A binder for this site on the Rhizobium cold shock protein has to deal with mixed chemistry. Aromatic rings lie exposed on the target's strands, with charged side chains close by and a methionine in a neighbouring loop. Covering the greasy parts can also take water away from the polar ones, which then need new partners.

The target sequence: MFNGIVKNFDLEKGYGFIQPTDGSVAIFVHAKIVVKSGLETLKKGQKLIFEIEQDGMGRSSISKLRLA

The starting design, a helical minibinder of 91 residues: MERRIARLQREVVRRLMRRASPEQRRQLVYGYNKFVNQATPENFKDEADELAANLYYILDQIKKQQGEDEEIQEIYRILREIRALIRLLPQ

Co-folded model of the target and the binder:
């Protein structure tokens, strides 16, 4: 589990980015993961706890999240 | 409505391919092939939603790199229509 802060999120576009607190690069989050977590959207600055997976596009993406 | 969503997503991919960098082209091909090969009636909304989000992301990057013009504006318009249609699909 990792800690991060919502960098940006756009519900209409269906994606956003989470900035990990450890200083690593921001991580893509798909809106379906937000909905699976019981949230309607994310807002910039929200603190999260999350897990990461590698997607088929060669990038890390959020696999699971919750509000911290 | 699924056929219209698929048709519009294919059109977005086609338009983006003309402007994409080599890396962006690989991402477009991967995302489109996943949708074509994995979408079923049962998971269509999820697969279409995933592709649409990836297309938005790539278009946003292209806009940052190349600036906005009428073609980019039209692609955004198509993606907004795709999003609206996806929202109408049953869960």
């Amino acid at each position: 589990m990792f800690n991060g802060i919502v960098k940006n999120f756009d519900l209409e576009k269906g994606y956003g980015f989470i900035q990990p607190t450890d200083g690593s690069v921001a991580i893509f989050v798909h809106a379906k993961i937000v909905v699976k977590s019981g949230l309607e959207t994310l807002k910039k600055g929200q603190k999260l706890i999350f897990e990461i997976e590698q997607d088929g596009m060669g990038r890390s993406s959020i696999s699971k999240l919750r509000l911290a | 409505m699924e056929r219209r969503i698929a048709r519009l997503q294919r059109e977005v991919v086609r338009r983006l391919m003309r402007r994409a960098s080599p890396e962006q082209r690989r991402q477009l091909v991967y995302g489109y092939n996943k949708f074509v090969n994995q979408a079923t009636p049962e998971n269509f909304k999820d697969e279409a939603d995933e592709l649409a989000a990836n297309l938005y992301y790539i278009l946003d990057q292209i806009k940052k790199q190349q600036g906005e013009d009428e073609e980019i504006q039209e692609i955004y318009r198509i993606l907004r229509e795709i999003r609206a249609l996806i929202r109408l699909l049953p869960q």

All structures and outcomes here are computed predictions, and none has been measured.

At the start, the binder's third helix lies across target Tyr15, Phe17, Phe28 and His30 and reaches Lys13, Lys32 and Arg59 around them. Its second helix meets the target loop at Gly56 and Met57, and its fourth meets the loop at Glu12 and Lys13. Each trial makes one or two swaps in the baseline, meaning the best design so far.

## Trial 1: R83Q

R83Q comes out behind in the prediction. Binder Arg83, on the fourth helix, hydrogen bonds to the backbone of target Glu12 and Lys13, and with glutamine there the model finds no reliable placement for the binder. Glutamine can donate hydrogen bonds too, but it is shorter and uncharged, so it may hold this loop less well. The starting design remains the baseline.

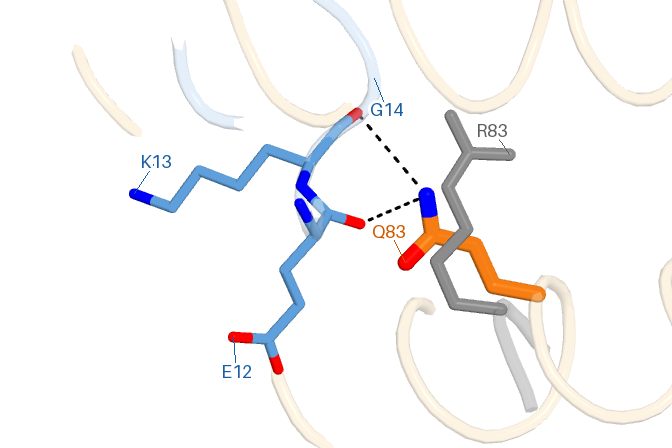
R83Q beside target Glu12, Lys13 and Gly14, with the old side chain in gray, the new one in orange and target residues in blue. The close-ups each come from a single predicted structure, whose polar contacts are dashed; some don't hold up in repeat predictions, and the text doesn't count them.

## Trial 2: Y76W and R83N

Together, Y76W and R83N make a far poorer predicted binder. Binder Tyr76 only grazes target Lys13, whereas Arg83 bonds to that loop's backbone. The variant has no dependable pose to inspect. Asparagine may be too short to stand in for arginine, though the bulkier tryptophan could share the blame.

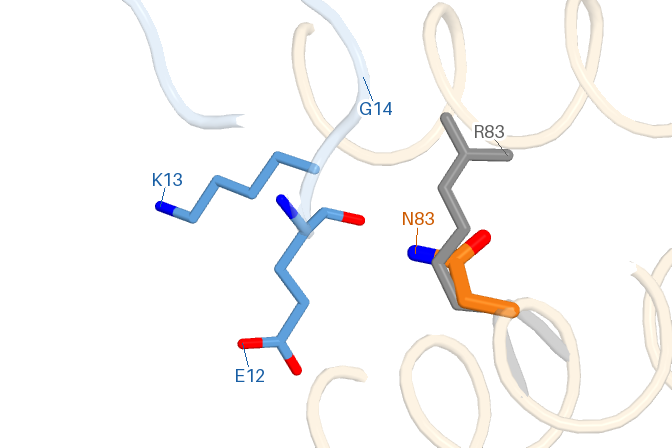
R83N near target Glu12, Lys13 and Gly14, with the variant laid onto the earlier design's pose.

## Trial 3: Y56E and Y57H

With Y56E and Y57H, the design is predicted to bind far more weakly. In the baseline, binder Tyr56 rests against target Lys13 and Tyr15, while binder Tyr57 nestles among target Tyr15, Phe17 and Phe28. The model cannot place the variant with confidence. Both replacements are smaller and more polar, probably a poor match for exposed rings, but their effects cannot be separated here.

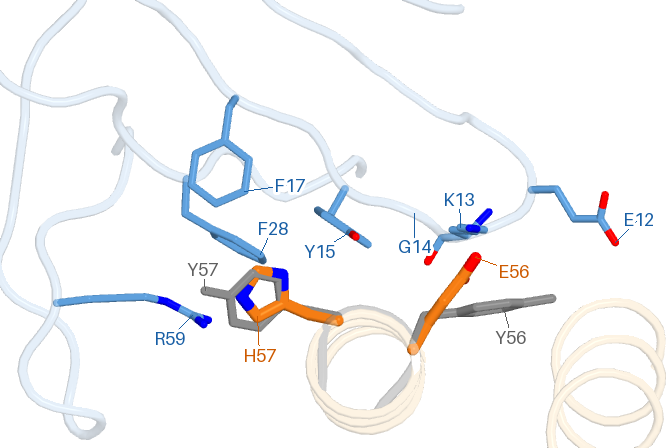
Y56E and Y57H laid onto the earlier pose, near target Lys13, Tyr15, Phe17 and Phe28.

## Trial 4: Y56Q

Y56Q alone falls far behind in the prediction. Binder Tyr56 gives up the ring that lies against target Lys13 and Tyr15, and no convincing pose emerges. A flat ring can cover both a lysine's hydrocarbon stem and another aromatic side chain, which flexible, polar glutamine presumably does poorly.

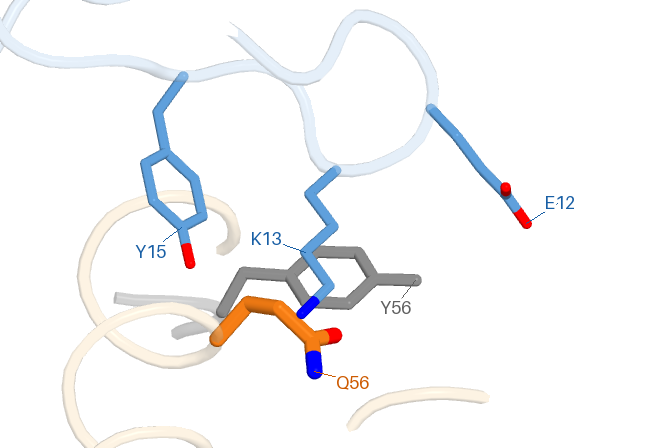
Y56Q with target Glu12, Lys13 and Tyr15.

## Trial 5: R80H

R80H leaves predicted binding about the same. Neither arginine nor histidine at this spot on the binder's fourth helix keeps a steady hold on the target. Elsewhere, binder Glu50 stops leaning on target His30, at no evident cost. The swap is not carried forward.

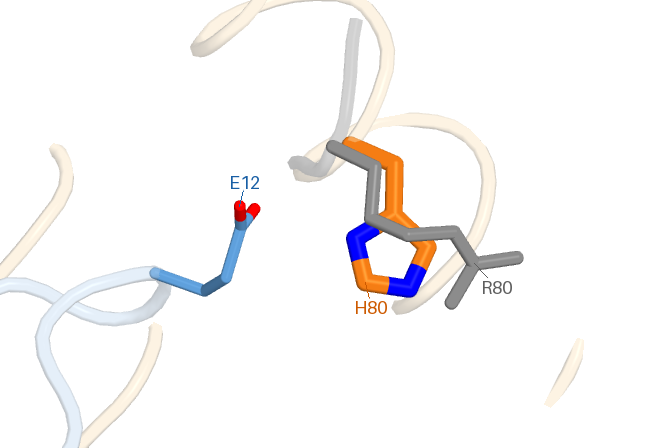
R80H with target Glu12.

## Trial 6: Y57M and D60M

The pair Y57M and D60M is predicted to destabilize the complex greatly. Binder Tyr57 covers the target's aromatic patch, and binder Asp60 sits against target Lys13, forming a salt bridge with it and a hydrogen bond to Tyr15. The variant's position is uncertain. Methionine supplies neither a ring nor a charge, so either loss could be responsible.

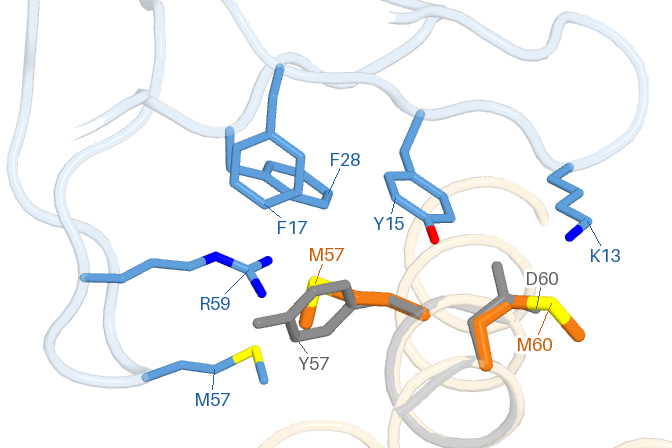
Y57M and D60M laid onto the earlier pose, near target Lys13, Tyr15, Phe17 and Phe28.

## Trial 7: N54D

N54D comes out far ahead in the prediction. Binder Asn54, on the third helix, hydrogen bonds to target Arg59. Aspartate turns that link into a salt bridge and also settles against target Met57. The two side chains have nearly the same shape, so the gain likely comes from adding a negative charge where the geometry already suits the arginine. This design becomes the baseline.

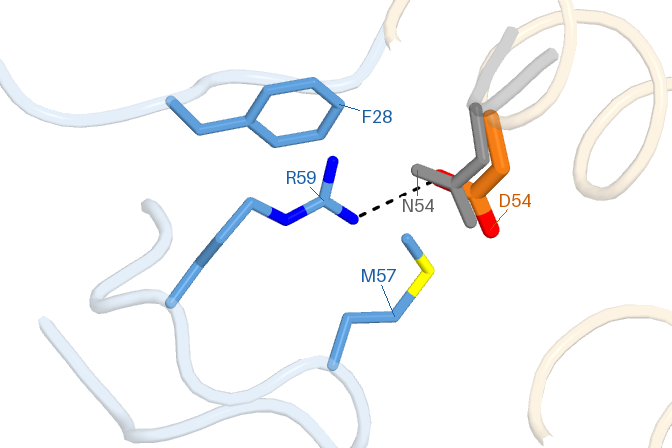
N54D with target Phe28, Met57 and Arg59.

## Trial 8: D49S and D54E

Combining D49S with D54E gives a much poorer predicted binder. Binder Asp49 only brushes target His30, and serine makes no lasting contact. Binder Glu54 keeps the salt bridge to target Arg59 but leaves Met57, instead touching and hydrogen bonding to His30.

Other contacts shift too: binder Ala53 loses target His30, for example, while binder Tyr30 gains a hydrogen bond to the backbone of target Gly56. Glutamate's extra carbon may disturb the fit despite its matching charge, although D49S could also contribute.

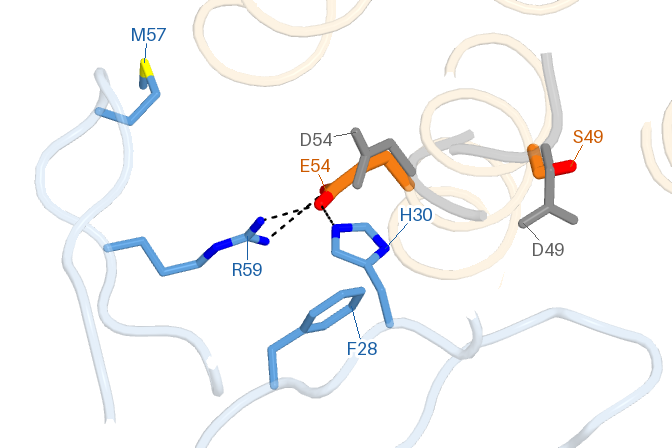
D54E and D49S with target Phe28, His30, Met57 and Arg59.

## Trial 9: D54V

By the model, D54V makes the design far less likely to bind. Valine loses both the salt bridge to target Arg59 and the contact with target Met57. Binder Glu23 picks up Arg59 instead, but binder Ala53 leaves target His30, and binder Lys34 ends up near the like charge of target Lys32. This single swap supports the idea that position 54 needs a well-placed negative charge.

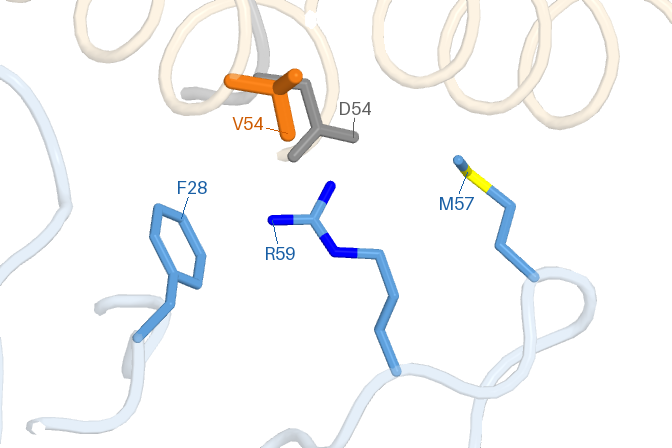
D54V with target Phe28, Met57 and Arg59.

## Trial 10: Y30D and R83K

The design carrying Y30D and R83K is predicted to bind more weakly. Binder Tyr30 lies against target Gly56 and Met57, which aspartate hardly reaches. Binder Lys83 only skims target Glu12 and Lys13, without arginine's backbone hydrogen bonds, and binder Lys34 again approaches target Lys32. Positive charge alone seems unable to preserve the bonds at position 83, but either swap may account for the result.

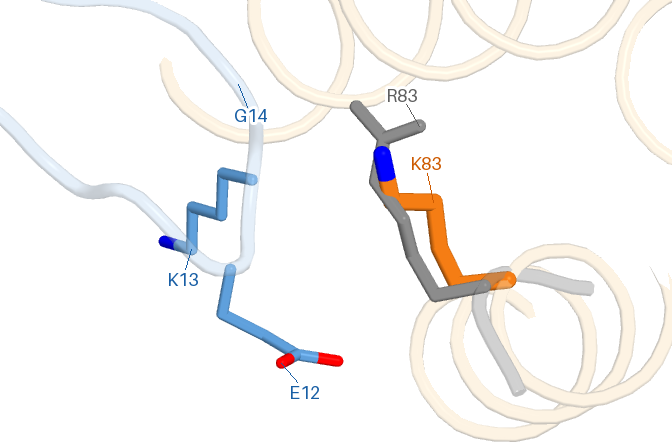
R83K with target Glu12, Lys13 and Gly14.

## Trial 11: V29T and E68S

V29T with E68S finishes about level in the prediction. Binder position 29 is on the second helix and position 68 is in a loop, and neither engages the target before or after. The baseline stays as it is.

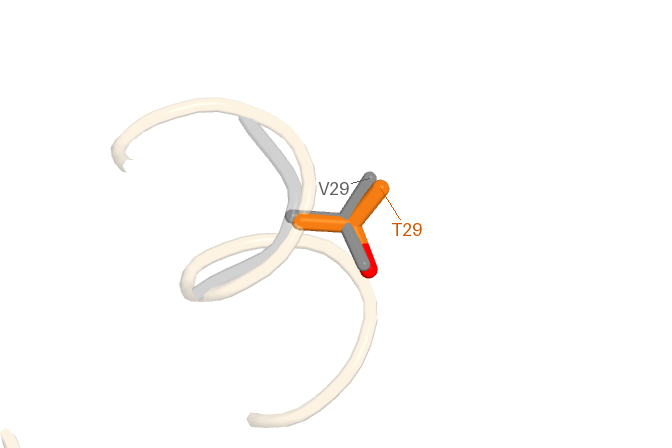
V29T, with no target residue close enough to draw.

## Trial 12: R25Q and P41E

Predicted binding hardly moves with R25Q and P41E. These binder positions, on the second helix and in a loop, have no steady target partner in either form. The swaps make the binder more negative overall, which apparently does little away from the interface. Neither is kept.

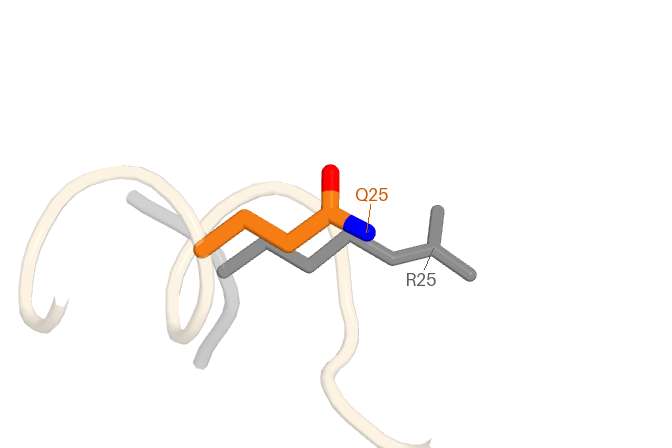
R25Q, with no target residue near enough to show.

## Trial 13: Q27L and Y57W

Q27L and Y57W put the design far behind in the prediction. Binder Leu27 still touches target Met57 but cannot make glutamine's hydrogen bond to its backbone. Binder Trp57 still covers target Tyr15, Phe17 and Phe28, yet loses the contact that tyrosine has with Arg59 in this baseline. Binder Asp54 also slips off target Met57. The missing hydrogen bond, the larger ring or both may be at fault.

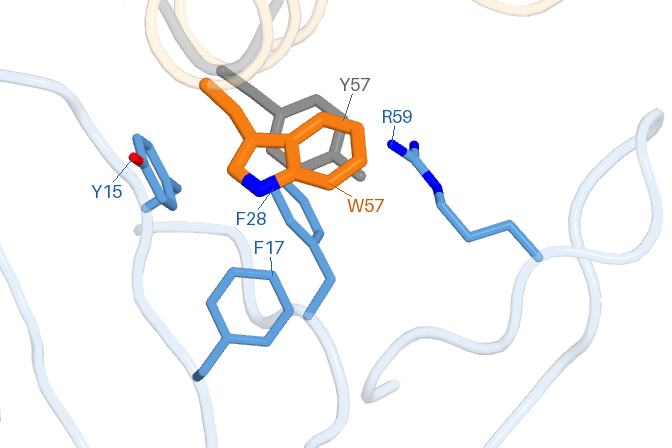
Y57W with target Tyr15, Phe17, Phe28 and Arg59.

## Trial 14: Y30K

Y30K yields a poorer predicted binder. Lysine on the binder's second helix keeps tyrosine's contact with target Met57 but loses Gly56. Glycine leaves its backbone exposed, and a broad ring probably covers that surface better than a thin, charged chain.

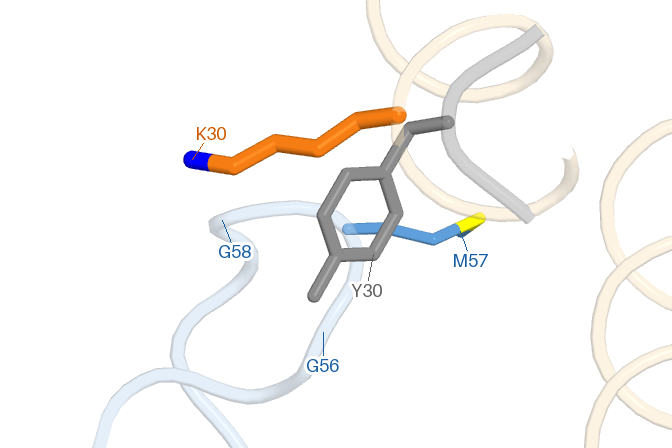
Y30K with target Gly56, Met57 and Gly58.

## Trial 15: Y56Q and R83Y

Y56Q plus R83Y is much less likely to bind, according to the model. The swaps remove binder Tyr56, which rests on target Lys13, and binder Arg83, which bonds to the same loop's backbone. No trustworthy pose results. Y56Q was already very costly alone in the starting design, so this says little about tyrosine at position 83.

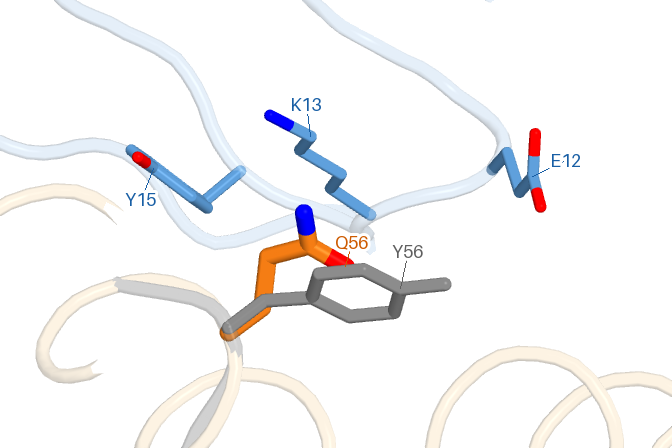
Y56Q laid onto the earlier pose, near target Glu12, Lys13 and Tyr15.

## Trial 16: R19L and A52L

With R19L and A52L, the design is predicted to bind more tightly. Binder position 19, on the first helix, has no steady target contact either way. On the third helix, binder Ala52 grazes target Lys13, while Leu52 has no regular partner on the target. Binder Arg83 now rests against target Glu12 and gives up its hydrogen bond to the Lys13 backbone.

These contacts do not explain the gain. Leucine might improve packing between the binder's own helices, but that is conjecture, and neither swap is tested alone. Both enter the baseline.

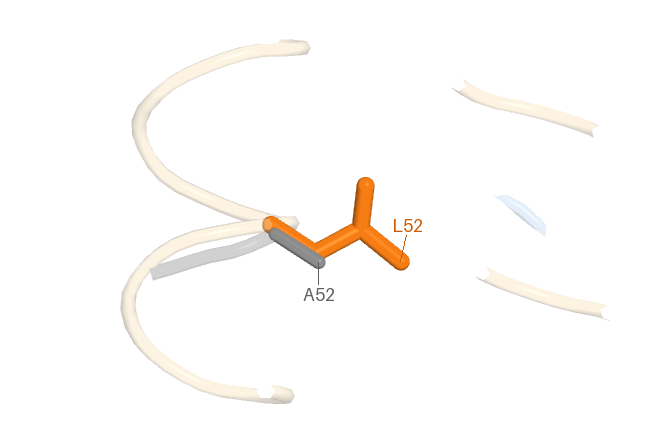
A52L, with no target residue close enough to draw.

## Trial 17: R10K

R10K makes no real difference to predicted binding. It trades one positive side chain for another on the binder's first helix, where neither holds on to the target. The baseline keeps Arg10.

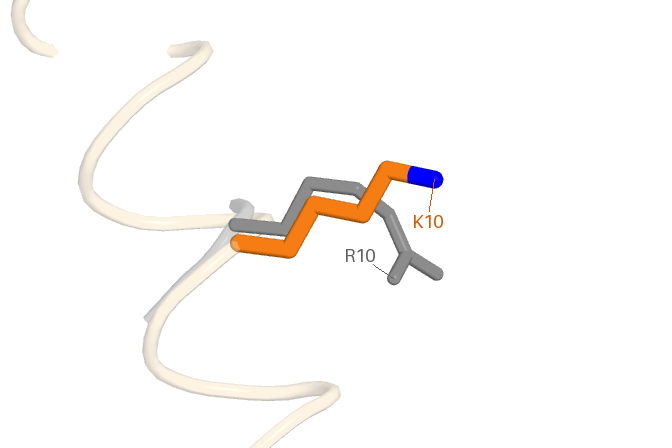
R10K, with no target residue within drawing range.

## Trial 18: S21T and Q73E

S21T and Q73E roughly tie with the baseline in the prediction. Binder Ser21 is in a loop and Gln73 is on the fourth helix, and neither they nor their replacements make sustained contact with the target. Both swaps are left out.

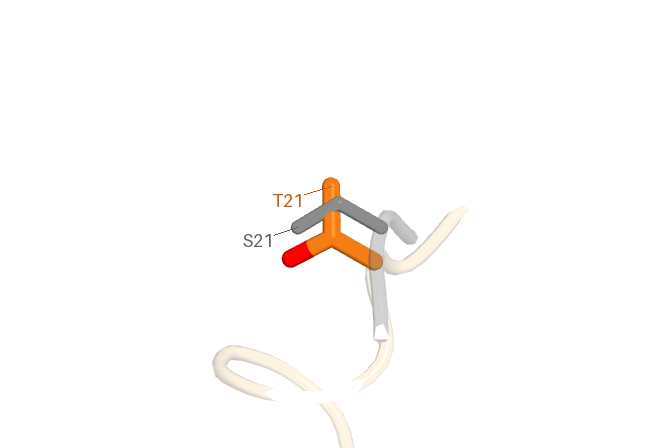
S21T, with no target residue near enough to show.

## Trial 19: Y57A

Y57A is predicted to destabilize the complex severely. Binder Tyr57 spans target Tyr15, Phe17, Phe28 and Arg59, whereas alanine reaches only Tyr15. Binder Arg26 and Gln27 also lose their hydrogen bonds to the backbone of target Met57, and binder Asp54 no longer touches that residue.

New links from binder Tyr30 to the target Gly56 backbone and from binder Arg83 to target Glu12 do not make up the difference. The ring appears both to cover the aromatic patch and to keep neighbouring contacts aligned.

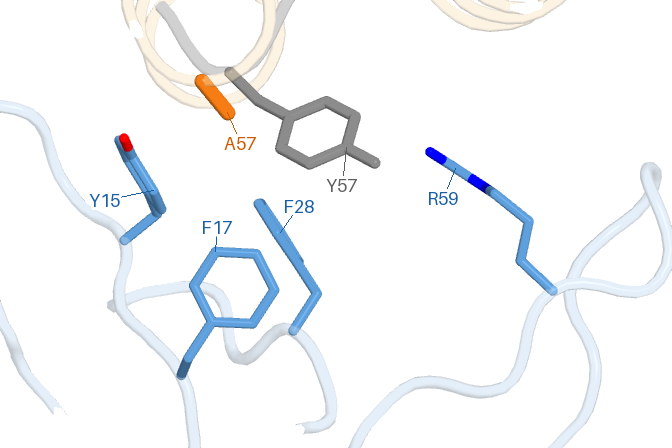
Y57A with target Tyr15, Phe17, Phe28 and Arg59.

## What this target wants

The best design overall comes from trial 16 and carries N54D, R19L and A52L. It is a far better predicted binder than the start, and its interface is modelled with confidence.

Its sequence: MERRIARLQREVVRRLMRLASPEQRRQLVYGYNKFVNQATPENFKDEADELLADLYYILDQIKKQQGEDEEIQEIYRILREIRALIRLLPQ

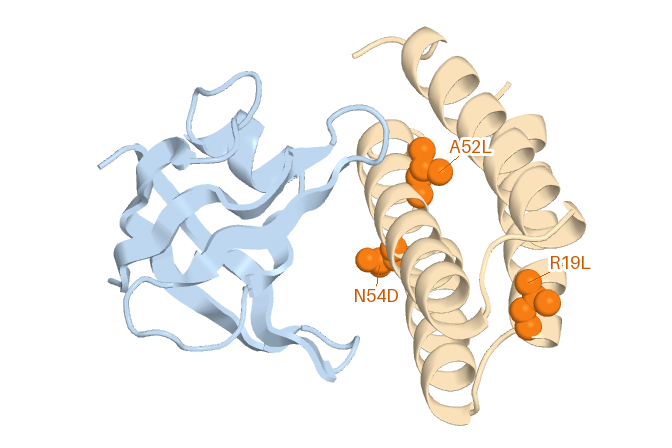
The whole final complex, with the target in pale blue, the binder in pale orange and the side chains that differ from the start as orange spheres.

The predictions favor an aromatic centre on the binder's third helix, with Tyr57 over target Tyr15, Phe17, Phe28 and Arg59, and binder Tyr56 against target Lys13 and Tyr15. Beside them, they favor a short acid at binder position 54, where aspartate pairs with target Arg59 and touches Met57.

At the edges, the model prefers a ring at binder position 30 against target Gly56 and Met57, and arginine at binder position 83 to bond to the backbone of target Glu12. Other contacts complete the interface, though no trial tests them singly. Binder Arg26 and Gln27 hydrogen bond to the backbone of target Met57, binder Ile58 lies against that residue, and binder Ala53 fits against target Gly14 and His30. Binder Glu50, Asp60 and Arg87 form salt bridges with target Lys32, Lys13 and Glu12, respectively.

The predictions argue against trading the interface tyrosines for small or flexible polar side chains, shortening binder Arg83, or putting valine in place of binder Asp54. Even similar replacements, such as glutamate at 54 or tryptophan at 57, deserve caution, though each is seen only alongside another swap. Changes away from the interface are mostly neutral, with the leucine pair as the exception. Above all, the model favors rings over the target's exposed rings, bordered by complementary charges on side chains of suitable length.